Q: What is the starting design, and how does it sit? It is an 81-residue minibinder against a DUF1697 domain-containing protein from Reichenbachiella.

Target: MKKYVALLRGINVSGQKKIKMAELKAALEAAGLQAVQTYIQSGNVVFESEQSAAACSTCIEQVIREQWAYEVPTLVVEQERLPGIISDNPYVERGEETRKLYFCFLYEQPSSDRIQVLADADLKGDEYVLRGDVLYLCYHQGAGKTKMDNKFVESKLQVSATSRNWNTTCKLSEM

Starting binder: SLSEEEKEKLIKEVKEIIKKIVKDDPEYNEEMAQAEAEYEVELFLKGSTAEDIVSLIAYLFGDNHKKELKRLLKVFEEYKQ

Predicted complex (target, then binder):
Amino acid sequence: MKKYVALLRGINVSGQKKIKMAELKAALEAAGLQAVQTYIQSGNVVFESEQSAAACSTCIEQVIREQWAYEVPTLVVEQERLPGIISDNPYVERGEETRKLYFCFLYEQPSSDRIQVLADADLKGDEYVLRGDVLYLCYHQGAGKTKMDNKFVESKLQVSATSRNWNTTCKLSEM
Amino acid sequence: SLSEEEKEKLIKEVKEIIKKIVKDDPEYNEEMAQAEAEYEVELFLKGSTAEDIVSLIAYLFGDNHKKELKRLLKVFEEYKQ
Repeated sequence: MKKYVALLRGINVSGQKKIKMAELKAALEAAGLQAVQTYIQSGNVVFESEQSAAACSTCIEQVIREQWAYEVPTLVVEQERLPGIISDNPYVERGEETRKLYFCFLYEQPSSDRIQVLADADLKGDEYVLRGDVLYLCYHQGAGKTKMDNKFVESKLQVSATSRNWNTTCKLSEM
Repeated sequence: SLSEEEKEKLIKEVKEIIKKIVKDDPEYNEEMAQAEAEYEVELFLKGSTAEDIVSLIAYLFGDNHKKELKRLLKVFEEYKQ
């Protein structure tokens, strides 16, 4: 039995892909996920399963497709990875305010060519550090103004990605 | 765009409205109301209209909180982008 975090990409935004968290929890429990907890409307789920992260991702995406007819890319990671990801944040060591900090979780490793494409982009003073499959983001311009939103990152790196802010990531590591 | 002071004030106002909406929900606490308010304000800053945000809240938490929903609309309209 492993404890996982699922990050749903792009639900409950601007009247699109509306999913009630209580209904999501019930649907995932009915599909066999154990100890299901949801956290706020952005689609964060903590749960337990005997299955692999990839199998859990496929299961969650299928449940959502069947019950809501939405296609919701879903990343599943072991919860035990999050404390290390959080403590490894280079912007915290530099003393940046946590309100500027986001974690962008990549679904797969981008190629070196695509990493260079992002490195060459003009980010208007916003910054990132890539470590493994996590892009550590620091938004000096604020999340509402950043050019480096999720779609931009996905376009440059040619991989799917899902981002969460500092507070949400920390909470998910503790649930 | 909003200054950091304006953003923090908006989050605080939205949080207090959400707290009233979820006051009897045992799955919600102060920390979650803060996180929900931060998410709604982030949607607003990324271009969601006040009407879309209020409609989403009514869908997620029920539309029986009409006073709170009307106040939420007014609060976001005061910070119009």

A: All structures and binding effects here are computed, not measured. The binder's second helix lies across target Tyr39 to Ser42, and its third meets the target loop from Asn12 to Lys20. Binder Glu4 and Glu31 form salt bridges with target Arg99 and Lys171, respectively.

Q: What does swapping binder Glu36 to Thr do?

A: This mutant is favored by the calculation and becomes the parent sequence, the base for further swaps. In the second helix, glutamate rests against target Ile40 and Gln41 and hydrogen-bonds to the Gln41 backbone. Threonine gives up Ile40 but still touches and hydrogen-bonds to Gln41, while binder Leu56 gains target Lys18. A short, neutral polar side chain may fit better here.

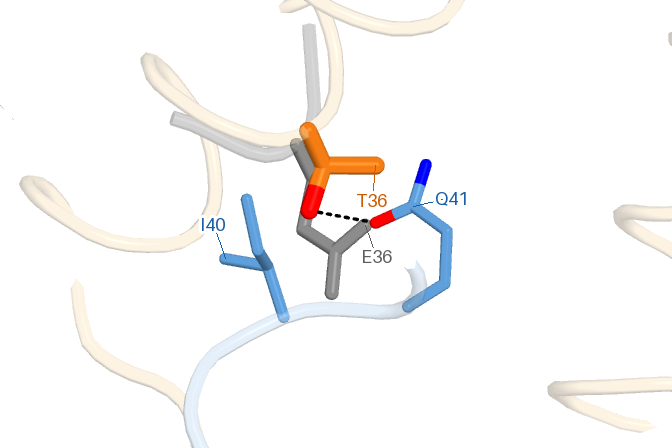
Binder Glu36 to Thr beside target Ile40 and Gln41, with the old side chain gray, the new one orange and target residues blue. Dashes in these pictures mark polar contacts in a single prediction; the text goes by what most predictions agree on, which may be fewer bonds.

Q: And Ser48 to Lys, in the loop after that helix?

A: The calculation disfavors it, so serine stays. Its hydrogen bond to target Ser14 gives way to simple contact. A small hydroxyl probably reaches this partner more readily than an amine on a long, flexible chain.

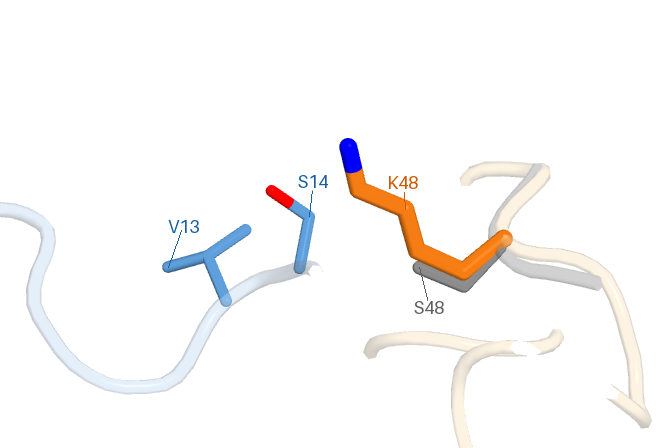
Binder Ser48 to Lys near target Val13 and Ser14.

Q: What about Ser48 to Arg with Asp52 to Arg?

A: That mutant is strongly disfavored and set aside. Ser48 and the third helix's Asp52 both meet target Ser14 in the parent sequence, but the mutant cannot be placed reliably on the target. Bulky positive side chains may crowd this loop, though neither swap can be singled out.

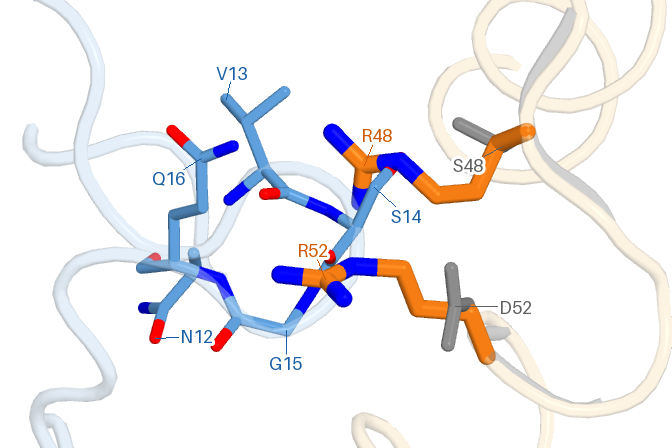
Binder Ser48 to Arg and Asp52 to Arg, laid onto the parent sequence's pose beside target Asn12 to Gln16.

Q: How does Tyr28 to Met fare with Leu56 to Phe?

A: The calculation is about neutral, and the parent sequence stands. Loop residue Tyr28 only grazes target Ile40 and Gln41, and methionine finds no lasting partner. In the third helix, phenylalanine keeps leucine's contacts with target Asn12 and Lys18 and adds Val13, Gly15 and Gln16. Binder Lys46 gains target Ala143, but binder Thr36 and Ser48 lose their hydrogen bonds and Ala35 loses target Ile40. The gains and losses may cancel.

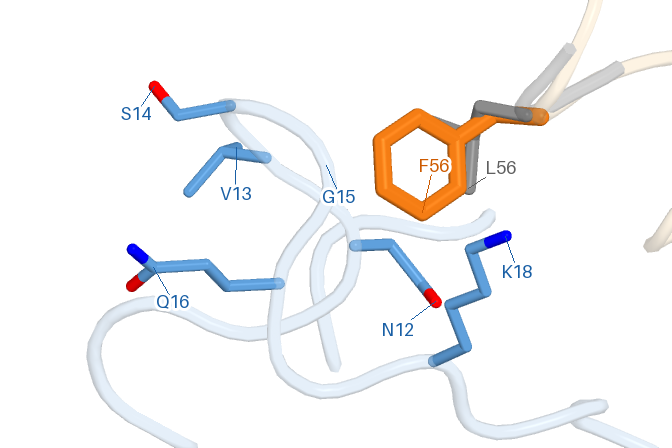
Binder Leu56 to Phe beside target Asn12 to Gln16 and Lys18.

Q: What happens with Lys46 to Met, in the second helix?

A: It is favored, and methionine joins the parent sequence. Both side chains merely brush target Ala143 and Gly144, so the contacts do not explain the gain. Removing a positive charge near target Lys145 is one possible reason.

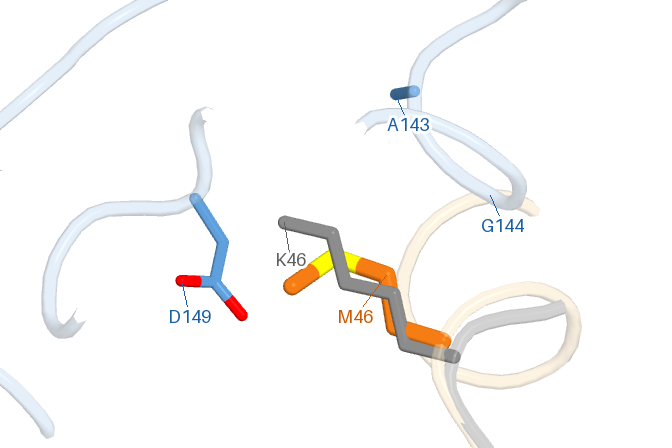
Binder Lys46 to Met near target Ala143, Gly144 and Asp149.

Q: And Ser1 to Trp, at the binder's tip?

A: Tryptophan is disfavored and dropped. Serine lies against target Lys145, which the large ring hardly reaches, although binder Asp52 picks up target Gly15. The chain end seems to offer no pocket for the added bulk.

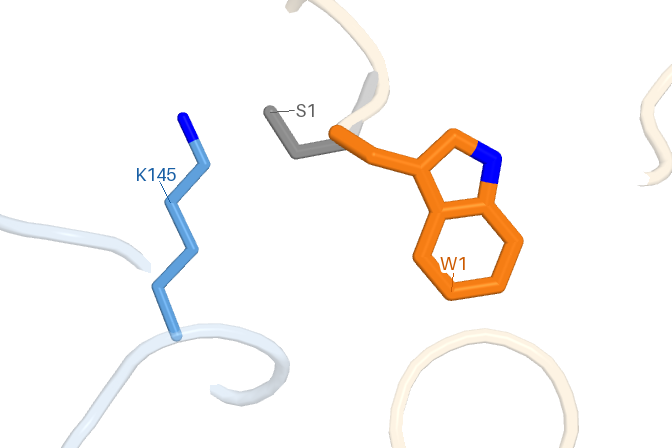
Binder Ser1 to Trp beside target Lys145.

Q: What of Asp52 to Glu with Tyr59 to Asn, both in the third helix?

A: The calculation heavily disfavors the pair, so neither is kept. Glutamate still touches target Ser14. Tyrosine, however, spans target Lys18, Ile19 and Lys20 and hydrogen-bonds to the Lys18 backbone, whereas asparagine only touches Lys18. Binder Thr36 and Ser48 also lose hydrogen bonds. The missing ring is a plausible cause, but the swaps are not separated.

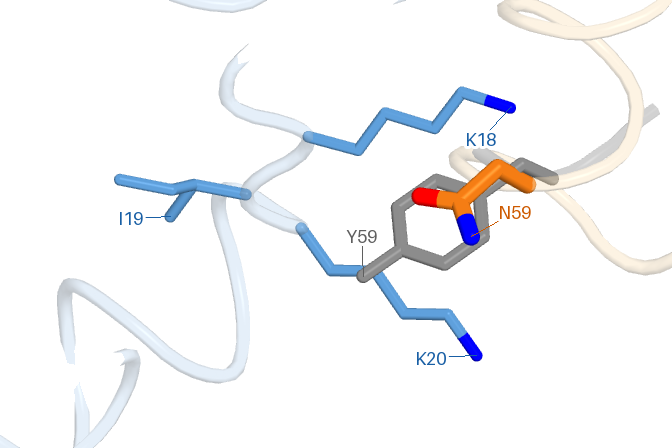
Binder Tyr59 to Asn beside target Lys18, Ile19 and Lys20.

Q: And Tyr59 to Phe alone?

A: It is neither favored nor disfavored, and tyrosine remains. Phenylalanine loses the hydrogen bond but still covers target Lys18, Ile19 and Lys20. This suggests that the ring, which can lie along greasy side-chain carbons, matters more than the hydroxyl.

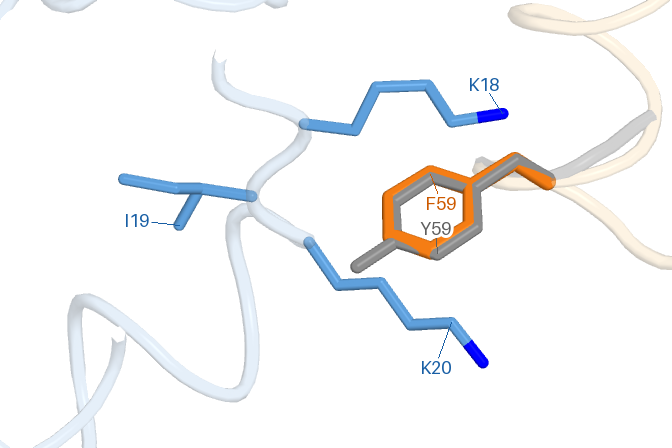
Binder Tyr59 to Phe beside target Lys18, Ile19 and Lys20.

Q: What does Glu4 to Asp do in the first helix?

A: The calculation sees little difference, so Glu4 is retained. The shorter acid no longer lies along target Arg99 but preserves the salt bridge, so either length appears to serve.

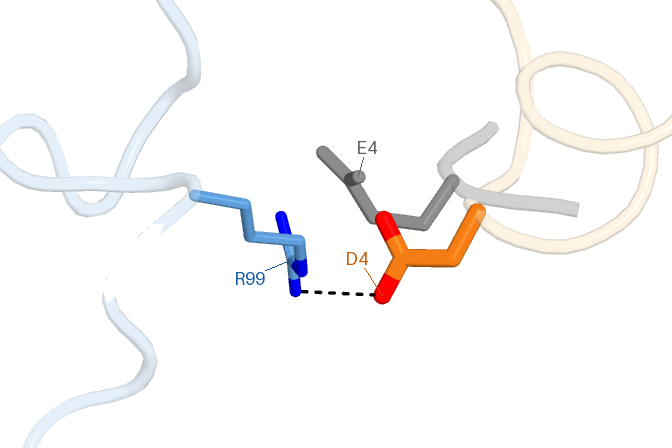
Binder Glu4 to Asp beside target Arg99.

Q: How about the binder's Tyr39 to Trp with Glu42 to Asp?

A: This mutant is favored, and both second-helix swaps enter the parent sequence. Tryptophan sits against target Gln41 and Ser42, as tyrosine does. Aspartate keeps the contact and hydrogen bond with target Tyr102 but lets go of Ala143. Binder Glu38 gains hydrogen bonds to target Asn165 and Asn167, while binder Tyr59 loses its bond to the Lys18 backbone. The helix may settle more closely, though neither swap can take the credit alone.

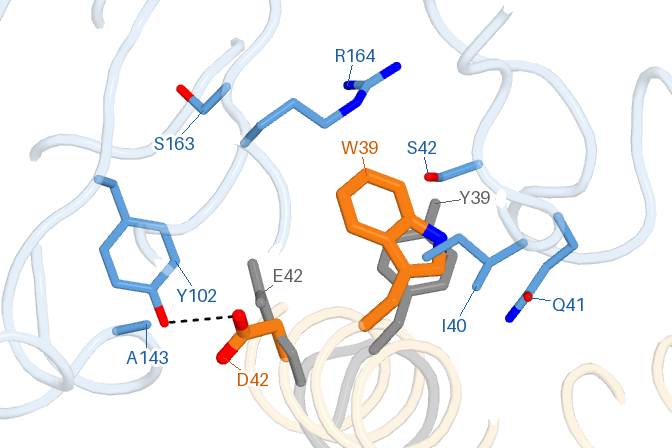
Binder Tyr39 to Trp and Glu42 to Asp near target Ile40 to Ser42, Tyr102, Ala143, Ser163 and Arg164.

Q: And Glu40 to Gln, in the same helix?

A: Glutamine is disfavored, leaving the parent sequence unchanged. Glutamate hydrogen-bonds to target Gln41, while glutamine makes no stable contact. Binder Thr36 loses its hold on Gln41 too, although Trp39 gains target Asn12. The carboxylate, a stronger acceptor than an amide, may help organize this cluster.

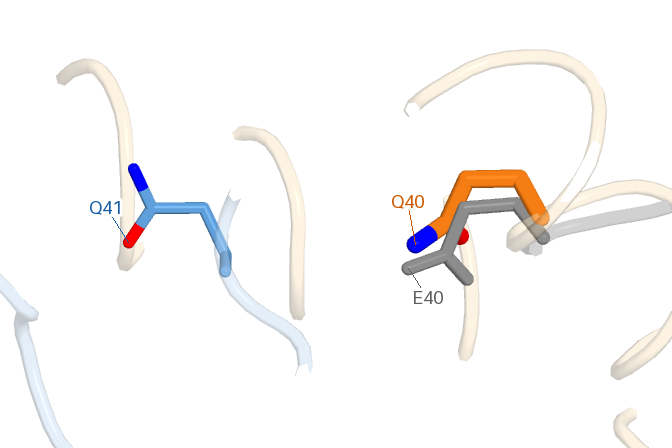
Binder Glu40 to Gln beside target Gln41.

Q: What about Ala35 to Trp?

A: It is sharply disfavored by the calculation and discarded. Alanine tucks the second helix against target Tyr39 and Ile40, and with tryptophan no dependable arrangement emerges. There is probably too little room for the ring.

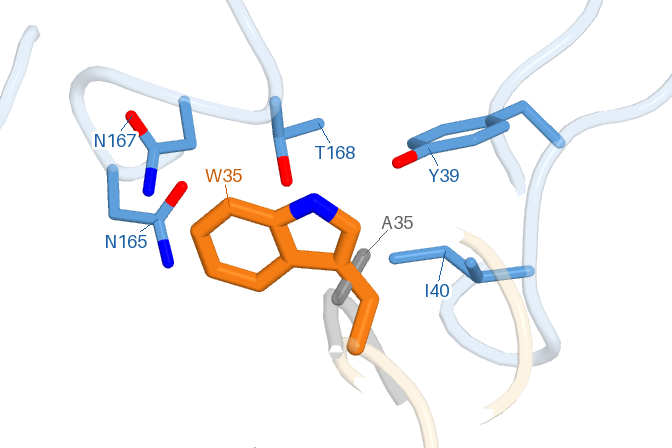
Binder Ala35 to Trp near target Tyr39, Ile40, Asn165, Asn167 and Thr168.

Q: How does Tyr28 to Asp fare with Glu31 to Val?

A: The pair is disfavored and left behind. Aspartate loses tyrosine's faint contacts with target Ile40 and Gln41. In the second helix, valine gives up the salt bridge to target Lys171 and only skims target Tyr39. Binder Thr36 and Tyr59 also loosen against target Gln41 and Ile19, respectively. The lost charge pair may be responsible, but that swap is not isolated.

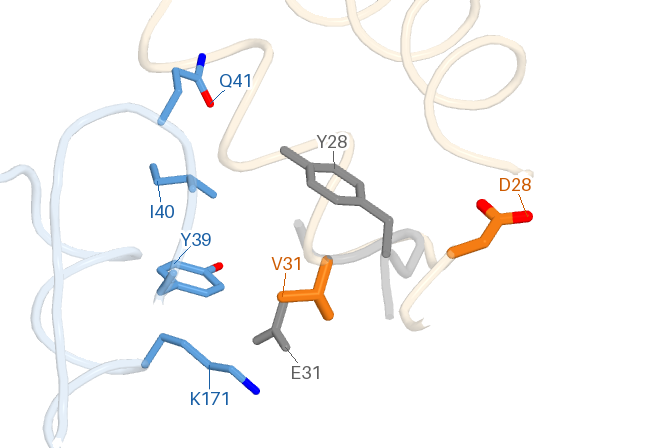
Binder Tyr28 to Asp and Glu31 to Val near target Tyr39, Ile40, Gln41 and Lys171.

Q: And Leu43 to Thr with Leu60 to Thr?

A: The calculation has no real preference, so both leucines stay. In the second helix, Thr43 loses leucine's contact with target Val13, while Thr60 in the third still meets target Gln41. Binder Trp39 gains target Asn12 and Val13, perhaps compensating. Binder Thr36 also loosens and Glu40 loses its hydrogen bond to Gln41, so that bond does not seem indispensable.

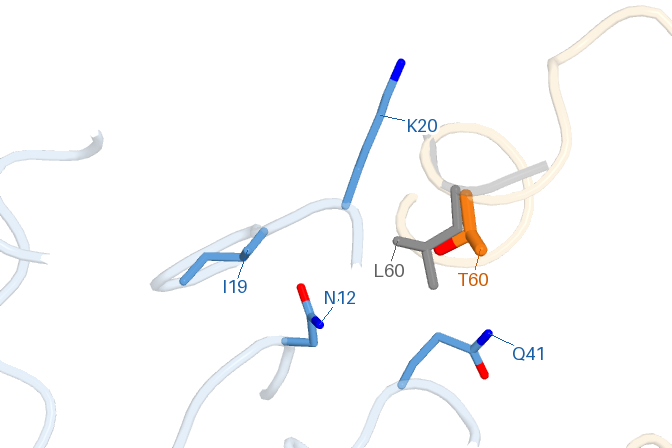
Binder Leu60 to Thr near target Asn12, Ile19, Lys20 and Gln41.

Q: What does Thr36 to Gln do?

A: The calculation disfavors this swap, and threonine stays. Glutamine reaches target Ile40 and the Gln41 backbone, like the original glutamate. Binder Tyr28 gains a hydrogen bond to Gln41, and Trp39 and Leu60 touch target Asn12, but binder Glu40 loses Gln41 and Tyr59 loses Ile19. Since both longer residues trail threonine, size or shape seems more important here than charge.

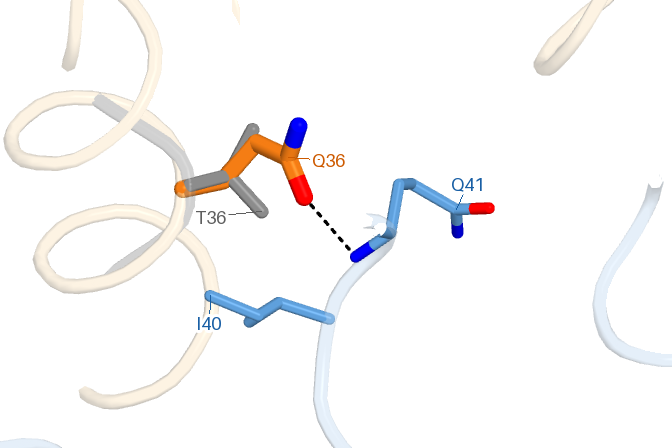
Binder Thr36 to Gln beside target Ile40 and Gln41.

Q: Which design is best overall?

A: The one carrying Glu36 to Thr, Tyr39 to Trp, Glu42 to Asp and Lys46 to Met. It is strongly favored over the start, with a confidently predicted interface.

Final binder: SLSEEEKEKLIKEVKEIIKKIVKDDPEYNEEMAQATAEWEVDLFLMGSTAEDIVSLIAYLFGDNHKKELKRLLKVFEEYKQ

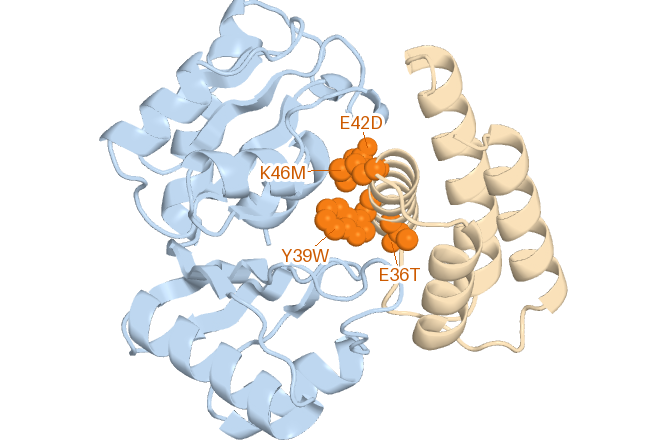
The whole final complex, with the target pale blue, the binder pale orange and side chains that differ from the start as orange spheres.

Q: What does this target want from a binder?

A: The predictions favor a close fit around target Tyr39 to Ser42: small Ala35, short polar Thr36 and acidic Glu40 on the binder. They also favor binder Trp39 and Asp42 together, with Glu38 reaching target Asn165 and Asn167, and methionine over lysine at binder position 46. Along the target's Asn12 to Lys20 loop, they support a small hydroxyl at binder position 48 and an aromatic ring at 59. Acids at binder positions 4 and 31 complement target Arg99 and Lys171, and either length serves at 4.

The predictions argue against tryptophan at binder position 1 or 35, long side chains at 36, glutamine at 40 and long positive side chains facing target Ser14. Removing the ring at 59 or the acid at 31 also looks risky, though the evidence comes only from paired swaps.